# A helical minibinder for fungal Septum-promoting GTP-binding protein 1

The site on fungal Septum-promoting GTP-binding protein 1 posed a problem of mixed chemistry: aromatic and aliphatic side chains lay among acidic groups and exposed backbone. A binder had to cover the greasy surface without stranding its polar neighbours. All structures and outcomes here were computed, and none was confirmed by experiment.

Target: MDTQHNQQHQQHQQHQQHQQHQQHQQHQQHQQHQQHNTHTHDSGIPEKNTVTLKVGLIGDAQVGKTSLMVKYVENCFDEIYTQTLGVNFMERTINIKNTEITFSIWDLGGEAEFTNMLPLVATDAVAVLFMFDLSRKSTLNSIKDWYRQARGFNRTAIPFLVGTKYDVFVELPDQEQEEITKQAKRYAHAMNAPLIFSSTSASINIQKIFKIVISKAFDLRLKIPEIVHVGEPILLYQDV

Starting binder, 69 residues: RFTLEQIREIEKELRKSHRNFRKQYAKLRKKLKKDRKSDDDVKKSLRKAIEAHREAHREFMKELMKRLR

A model of the two together, with the target as the first chain:
């Protein structure tokens, strides 16, 4: 099945009706039914749906991609983290109502020598976080090229524009904050992407990024208030 | 250079490695608390386990990069 074309609304319906049962069924086969003893069994339907969402993290070196992944997955991870060689992978499972959602998170090293690993990160991703450092405008300028490259491998992933290190950004001169925010808003509009400013160290908007991924992947209404003004940790997602 | 099949196989290997580490990490954390180690000793031991996992991951990535050449 070509999952790239199914990452939208139609994929949601198939996922809820057991596209993720492939993973569940494989797990049952590996266990050989030893623990269940049998499914001689009534026709009860499992109450819990399972879904895996692949999320790619893409952007220049040292913008905090790995830190964001680790913060989201581990909650309290040691900040002494070595530079990413190639790609990193982590996953986190959460439960929302009757659905168990597993995020498969892929973090691409930002150095140019790892560009040929972009297919590992982008292929079958439902969402790609295009990440830049709010304190380094050059990393925002690089987003155009990252976006173009990623679309070469995946044209259906939902793009997100994520600015990092908001705790450092607020110490910049007000004029620079306004310029960077204005440029980021223009890029997000052109990409038709949510725009989120985040901070791993200050725990700003990290969890909300992944809530919005779920909202967009399943076309669900999300009631998290937007944050629109310069000087605040921007959170714009409703009109995209 | 990666075929779709190679991508799937690499995804499978990395997922397995991550899940195995999480199981070992949870086991170690539980054992250290059962042995009533101090918070500092727990942190040091867990950090060593993280560093060992990261080193194994780096070795896997080095092998993968050799295939790209």
């Amino acid at each position: 099945m070509d999952t790239q074309h199914n990452q939208q609304h139609q994929q949601h319906q198939q996922h809820q009706q057991h596209q993720q049962h492939q993973q569940h069924q494989q797990h049952q086969q590996h266990q050989q039914h030893q623990q269940h003893n049998t499914h001689t069994h009534d026709s009860g339907i499992p109450e819990k749906n399972t879904v895996t969402l692949k999320v790619g993290l893409i952007g220049d070196a040292q913008v905090g991609k790995t830190s964001l992944m680790v913060k989201y997955v581990e909650n309290c991870f040691d900040e002494i983290y070595t530079q990413t060689l190639g790609v990193n992978f982590m996953e986190r499972t959460i439960n929302i109502k009757n659905t168990e959602i597993t995020f498969s998170i892929w973090d691409l090293g930002g150095e140019a020598e790892f560009t040929n690993m972009l297919p590992l990160v982008a292929t079958d991703a439902v969402a790609v976080l295009f990440m830049f450092d709010l304190s380094r405008k050059s990393t925002l300028n690089s987003i155009k090229d990252w976006y173009r490259q990623a679309r070469g491998f995946n044209r259906t992933a939902i793009p997100f524009l994520v600015g990092t290190k908001y705790d450092v950004f607020v110490e910049l001169p007000d004029q620079e904050q306004e310029e960077i925010t204005k440029q980021a808003k223009r890029y997000a509009h052109a990409m038709n992407a949510p725009l989120i400013f985040s901070s791993t160290s200050a725990s700003i908007n990290i969890q909300k990024i992944f809530k919005i991924v779920i909202s967009k992947a399943f076309d669900l209404r999300l009631k998290i208030p937007e944050i629109v003004h310069v000087g605040e940790p921007i959170l714009l997602y409703q009109d995209v | 250079r990666f075929t779709l099949e190679q991508i799937r196989e690499i995804e499978k290997e990395l997922r397995k490695s991550h899940r195995n580490f999480r199981k070992q990490y949870a086991k170690l954390r539980k054992k250290l608390k059962k042995d009533r180690k101090s918070d500092d000793d727990v942190k040091k031991s867990l950090r060593k386990a993280i560093e060992a996992h990261r080193e194994a991951h780096r070795e896997f990535m080095k092998e993968l990069m050799k295939r790209l050449r």

The binder presented two helices, and each round's substitutions were made on the working design, the best so far.

## Round 1

E11D, R19Y and R22K altered the first helix. Binder Glu11 had paired with target Lys54 and touched Trp106, while binder Arg19 and Arg22 held target Glu91 by a salt bridge and a backbone hydrogen bond, respectively. The variant was predicted to bind far more weakly. Asp11 kept the old contacts, but Tyr19 found no steady partner and Lys22 moved to target Phe77, suggesting that releasing Glu91 contributed.

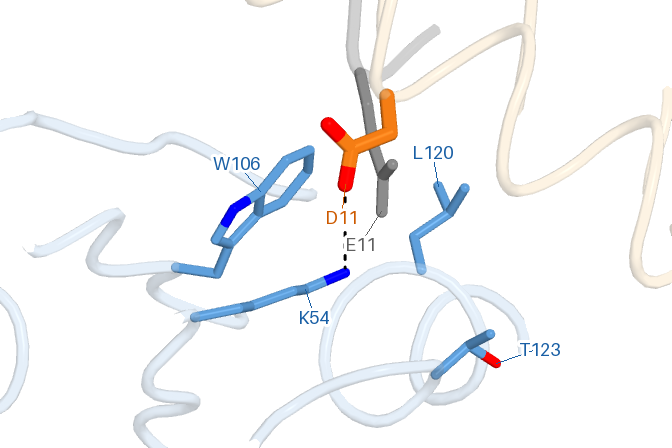
E11D near target Lys54, Trp106, Leu120 and Thr123, with the old side chain gray, the new one orange and target residues blue. The close-ups each come from a single predicted structure, whose polar contacts are dashed; the text follows the consensus of the predictions, so the two can differ.

## Round 2

I10W and R47T replaced binder residues resting on target Leu120 and Ile80, respectively. Together they were predicted to weaken binding. Trp10 only grazed Leu120 and Thr47 made no lasting contact; the indole may have been too bulky for that spot.

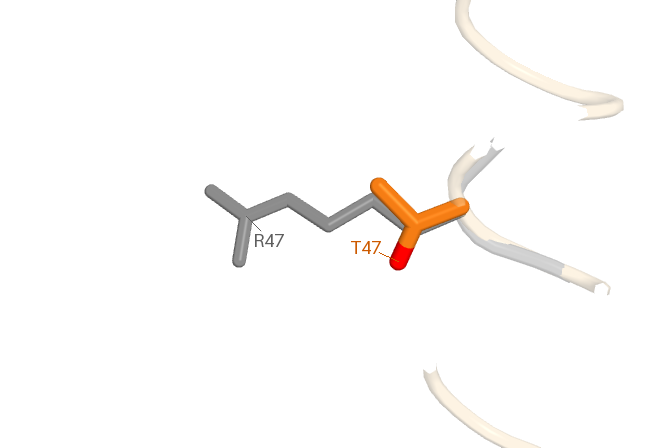
R47T, with the old binder overlaid on the new pose and no target residue close enough to draw.

## Round 3

R54Q and L64W came next. Binder Arg54 had touched target Tyr81 and hydrogen-bonded to the Ile80 backbone; binder Leu64 lay against target Met117. Predicted binding hardly changed. Gln54 retained Tyr81 while Trp64 left Met117, so neither that hydrogen bond nor the leucine contact seemed essential. The starting design stayed.

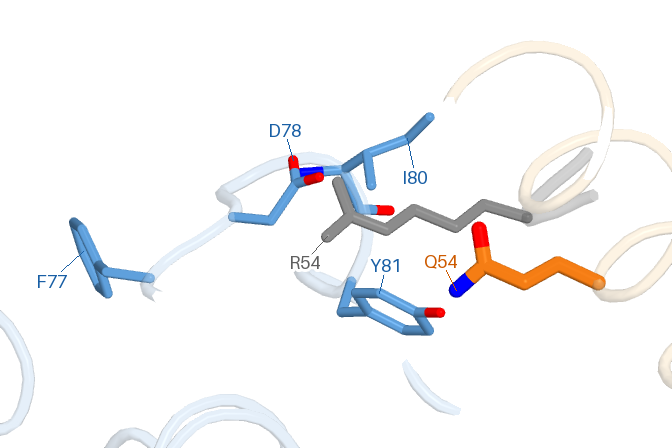
R54Q beside target Phe77, Asp78, Ile80 and Tyr81.

## Round 4

R8M and R19Y removed the binder arginines paired with target Asp124 and Glu91. Binding was predicted to be much weaker. The variant could not be placed reliably, leaving its contacts unknown, although losing both salt bridges was a plausible cause.

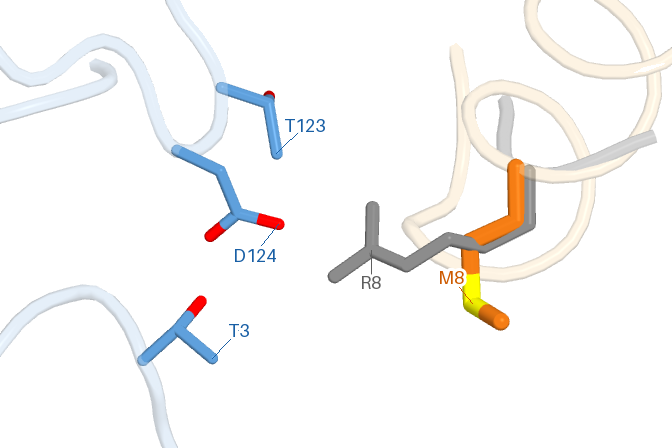
R8M near target Thr3, Thr123 and Asp124, with the variant overlaid on the earlier pose.

## Round 5

R22Q and R58P changed binder Arg22, bonded to the target's Glu91 backbone, and Arg58, which leaned on target Leu85. The pair was predicted to weaken binding severely. The binder moved, and both new residues only brushed those partners. Proline lacks a backbone NH and probably disturbed the second helix.

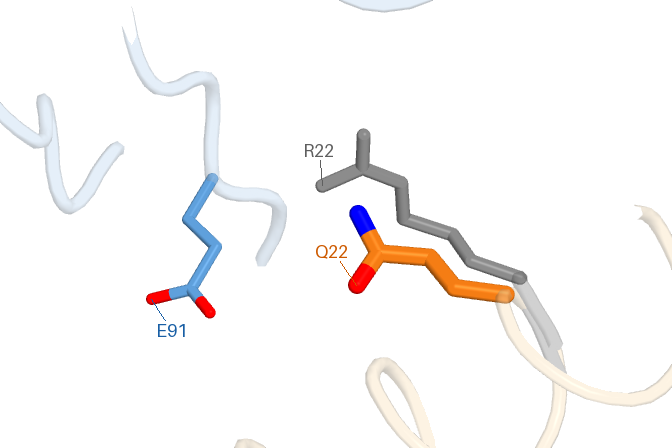
R22Q beside target Glu91.

## Round 6

H18Y was combined with E51R. Binder His18 had covered target Phe89, Met90 and Glu91, bonding to the Glu91 backbone; binder Glu51 had no regular partner. This variant was predicted to bind more tightly and became the working design.

Tyr18 covered the same residues without the hydrogen bond, Arg51 reached target Ile80, and binder Arg47 gained a salt bridge to target Glu79. A larger ring and a more positive charge beside an acidic loop could each have helped.

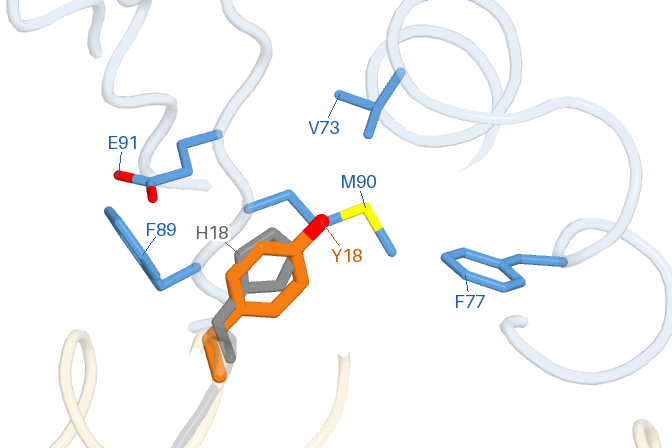
H18Y among target Val73, Phe77, Phe89, Met90 and Glu91.

## Round 7

R19P and R54K replaced the binder's Arg19, paired with target Glu91, and Arg54, which touched target Ile80 and Tyr81 and bonded to the Ile80 and Gln83 backbones. Far weaker binding was predicted. In a displaced pose, Pro19 lost its partner and Lys54 only skimmed the loop. A proline within a helix was again the likely culprit.

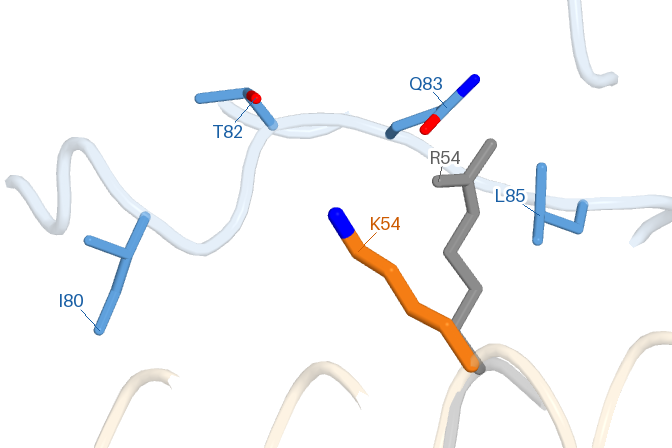
R54K near target Ile80, Thr82, Gln83 and Leu85, with the old binder overlaid on the new pose.

## Round 8

M61A and M65Q exchanged two binder methionines: Met61 lay along target Leu85, Gly86 and Val87, and Met65 met Leu85, Phe114 and Met117. The substitutions were predicted to weaken binding greatly. Ala61 scarcely reached the surface. Gln65 kept Phe114 and Met117 and bonded to the target's Glu113 backbone, which apparently could not repay the lost hydrophobic packing.

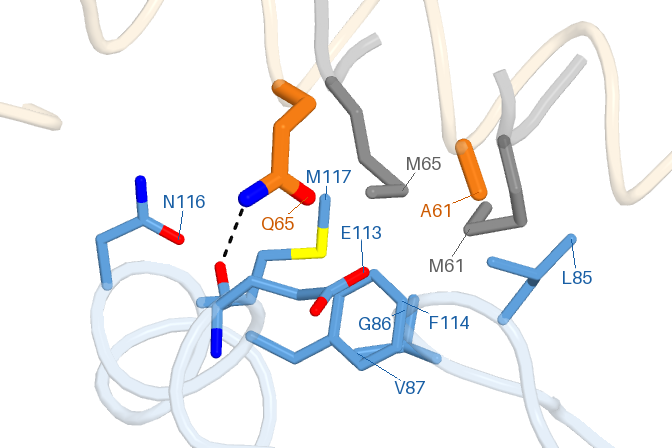
M61A and M65Q facing target Leu85, Gly86, Val87, Phe114 and Met117.

## Round 9

Y18D and K62R altered binder Tyr18, spanning target Phe89 to Glu91, and Lys62, touching target Leu85. The result was predicted to bind more weakly. Arg62 kept Leu85. Asp18 touched Phe89 and bonded to the Glu91 backbone, but gave up Met90 and brought a negative charge near Glu91, probably causing repulsion.

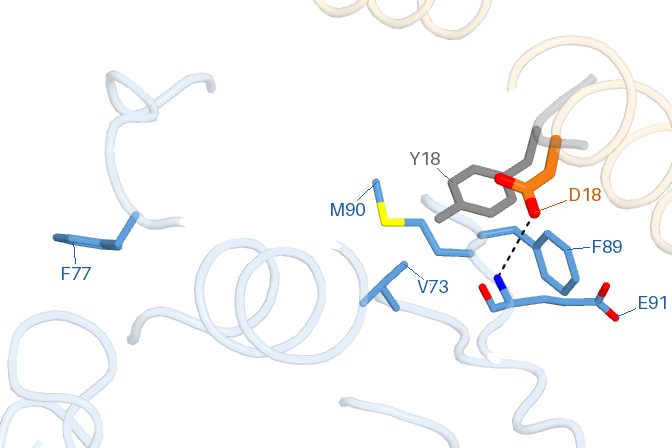
Y18D among target Val73, Phe77, Phe89, Met90 and Glu91.

## Round 10

R54L accompanied K62R. Binder Arg54 had gripped target Ile80, Tyr81 and Gln83, and Lys62 touched target Leu85. The pair was predicted to strengthen binding, and both were carried forward.

Leu54 rested on Tyr81, Arg62 only grazed Leu85, and a shifted pose brought binder Tyr18 and Tyr25 to target Glu74. Leucine may have suited the aromatic neighbour better, although its effect was not isolated.

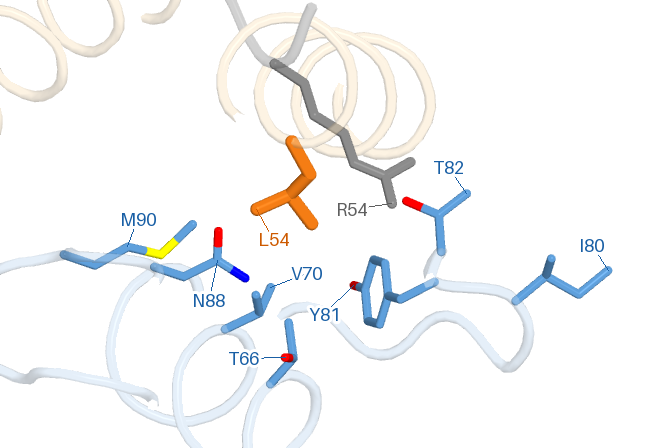
R54L near target Val70, Ile80, Tyr81 and Met90.

## Round 11

R22Y and I50Q replaced binder Arg22, now just brushing target Glu91, and Ile50, set against target Val70, Glu74 and Cys76. Predicted binding weakened. The binder repositioned, leaving Tyr22 without a steady contact and Gln50 on target Ile80. The binder's Tyr18–Glu74 hydrogen bond and Arg15–Glu91 salt bridge disappeared, though these losses alone did not explain the result.

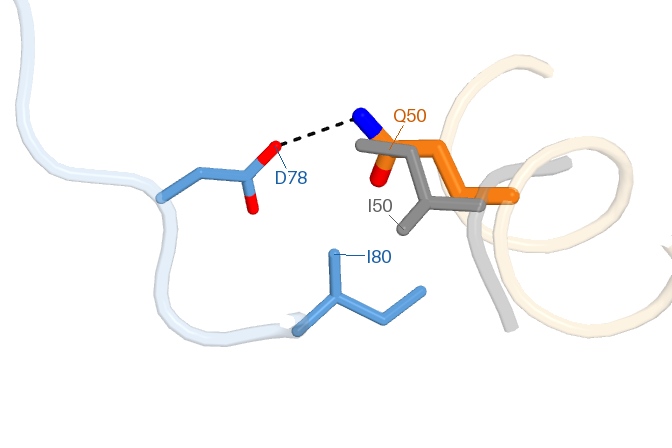
I50Q near target Asp78 and Ile80, with the old binder overlaid on the new pose.

## Round 12

E11Q, L14I and I50T were made together. Binder Glu11 had engaged target Lys54 and Trp106, Leu14 lay on target Phe89 and Trp106, and Ile50 met target Val70, Glu74 and Cys76. The trio was predicted to bind more tightly, giving a new working design.

Gln11 kept Trp106 and traded its salt bridge for a hydrogen bond to the target's Leu120 backbone, which an amide can donate and a carboxylate cannot. Ile14 retained both aromatics, and Thr50 settled on target Phe77 and Ile80. The shifted pose also brought binder Arg51 and Leu54 onto Ile80 and paired Arg47 with target Asp78, so a better overall fit may have been responsible.

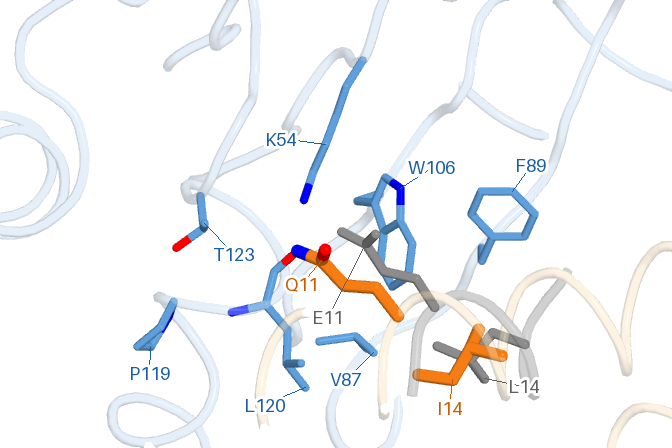
E11Q and L14I near target Lys54, Phe89, Trp106 and Leu120.

## Round 13

H57N and M61S changed binder His57, bonded to the target's Val87 backbone, and Met61, covering target Leu85 to Val87. They were predicted to weaken binding. In an altered pose, both new residues bonded to the Val87 backbone and Asn57 also to target Asn88, but Ser61 lost Leu85. As in round 8, a small residue seemed a poor replacement for methionine.

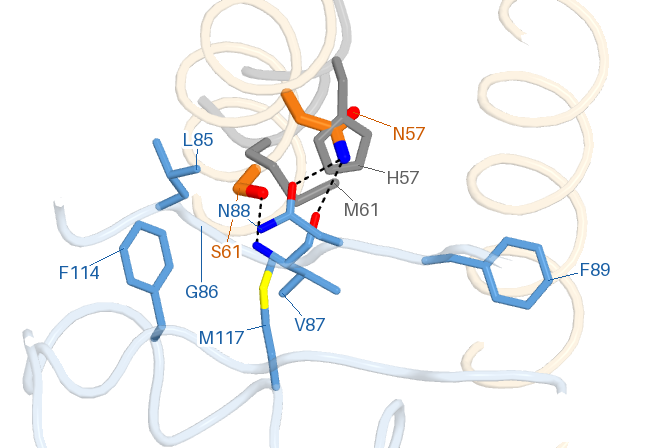
H57N and M61S near target Leu85, Gly86, Val87 and Asn88.

## Round 14

K30A and K34A removed two binder lysines with no steady target contact. The variant was predicted to bind about as well and was not retained. Although the pose moved, neither alanine engaged the target, consistent with positions outside the interface.

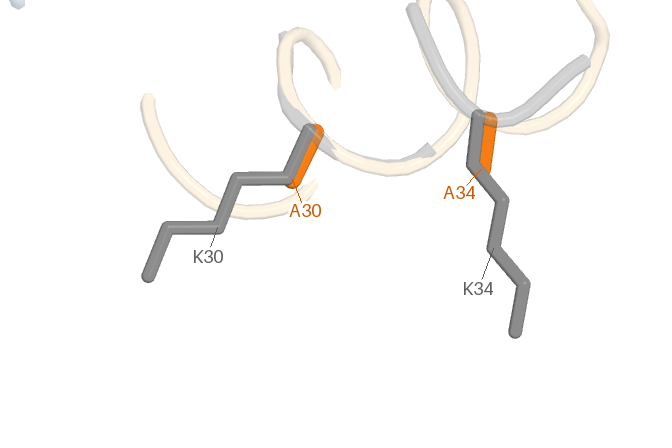
K30A and K34A, with the old binder overlaid on the new pose and no target residue close enough to draw.

## Round 15

R19I and R47N replaced binder Arg19, paired with target Glu91, and Arg47, which paired with target Asp78 and Glu79, bonded to nearby backbone and touched Ile80. Predicted binding was essentially unchanged, and the working design stood. Ile19 only brushed Glu91 and Asn47 kept just Ile80. Binder Arg15 took up the Glu91 salt bridge, perhaps compensating, so neither replaced arginine appeared indispensable.

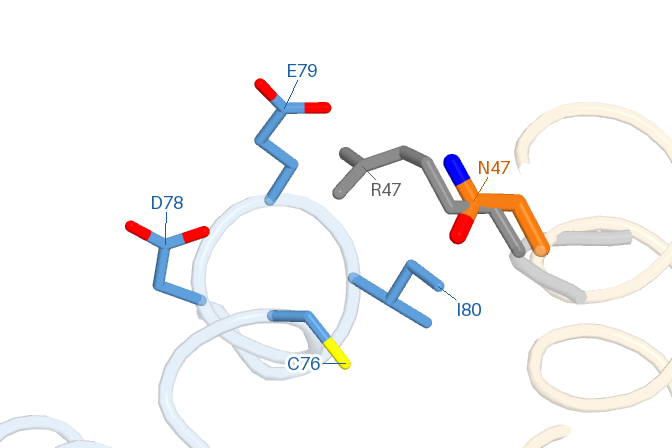
R47N beside target Cys76, Asp78, Glu79 and Ile80.

## What the target wants

The round 12 design was best overall. It carried E11Q, L14I, H18Y, I50T, E51R, R54L and K62R, and was predicted to bind far more tightly than the start, with a confidently modelled interface.

Final binder: RFTLEQIREIQKEIRKSYRNFRKQYAKLRKKLKKDRKSDDDVKKSLRKATRAHLEAHREFMRELMKRLR

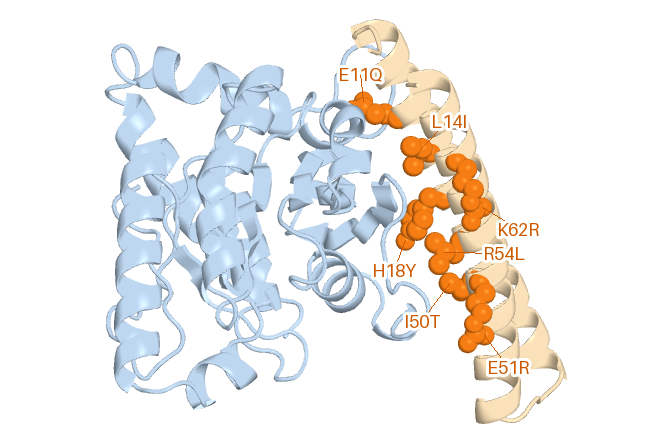
The final complex, with the target pale blue, the binder pale orange and side chains differing from the start as orange spheres.

On the binder's first helix, the predictions favored aliphatic residues at 7, 10 and 14 against target Leu120, Phe89 and Trp106, an amide at 11, and an aromatic at 18 over target Phe89 to Glu91. Arginines at 8, 19 and 22 met target Asp124, Glu91 and Glu74, though position 19 could accept isoleucine in one combination.

On the second helix, they favored threonine at 50, arginine at 51 and leucine at 54 around target Ile80, with methionines at 61 and 65 covering target Leu85, Phe114 and Met117. Because substitutions came in groups, these preferences remained inferences. The predictions argued against helical prolines, an acid at 18, tyrosine at 19, small residues at 61, and trading hydrophobic coverage there for extra hydrogen bonds.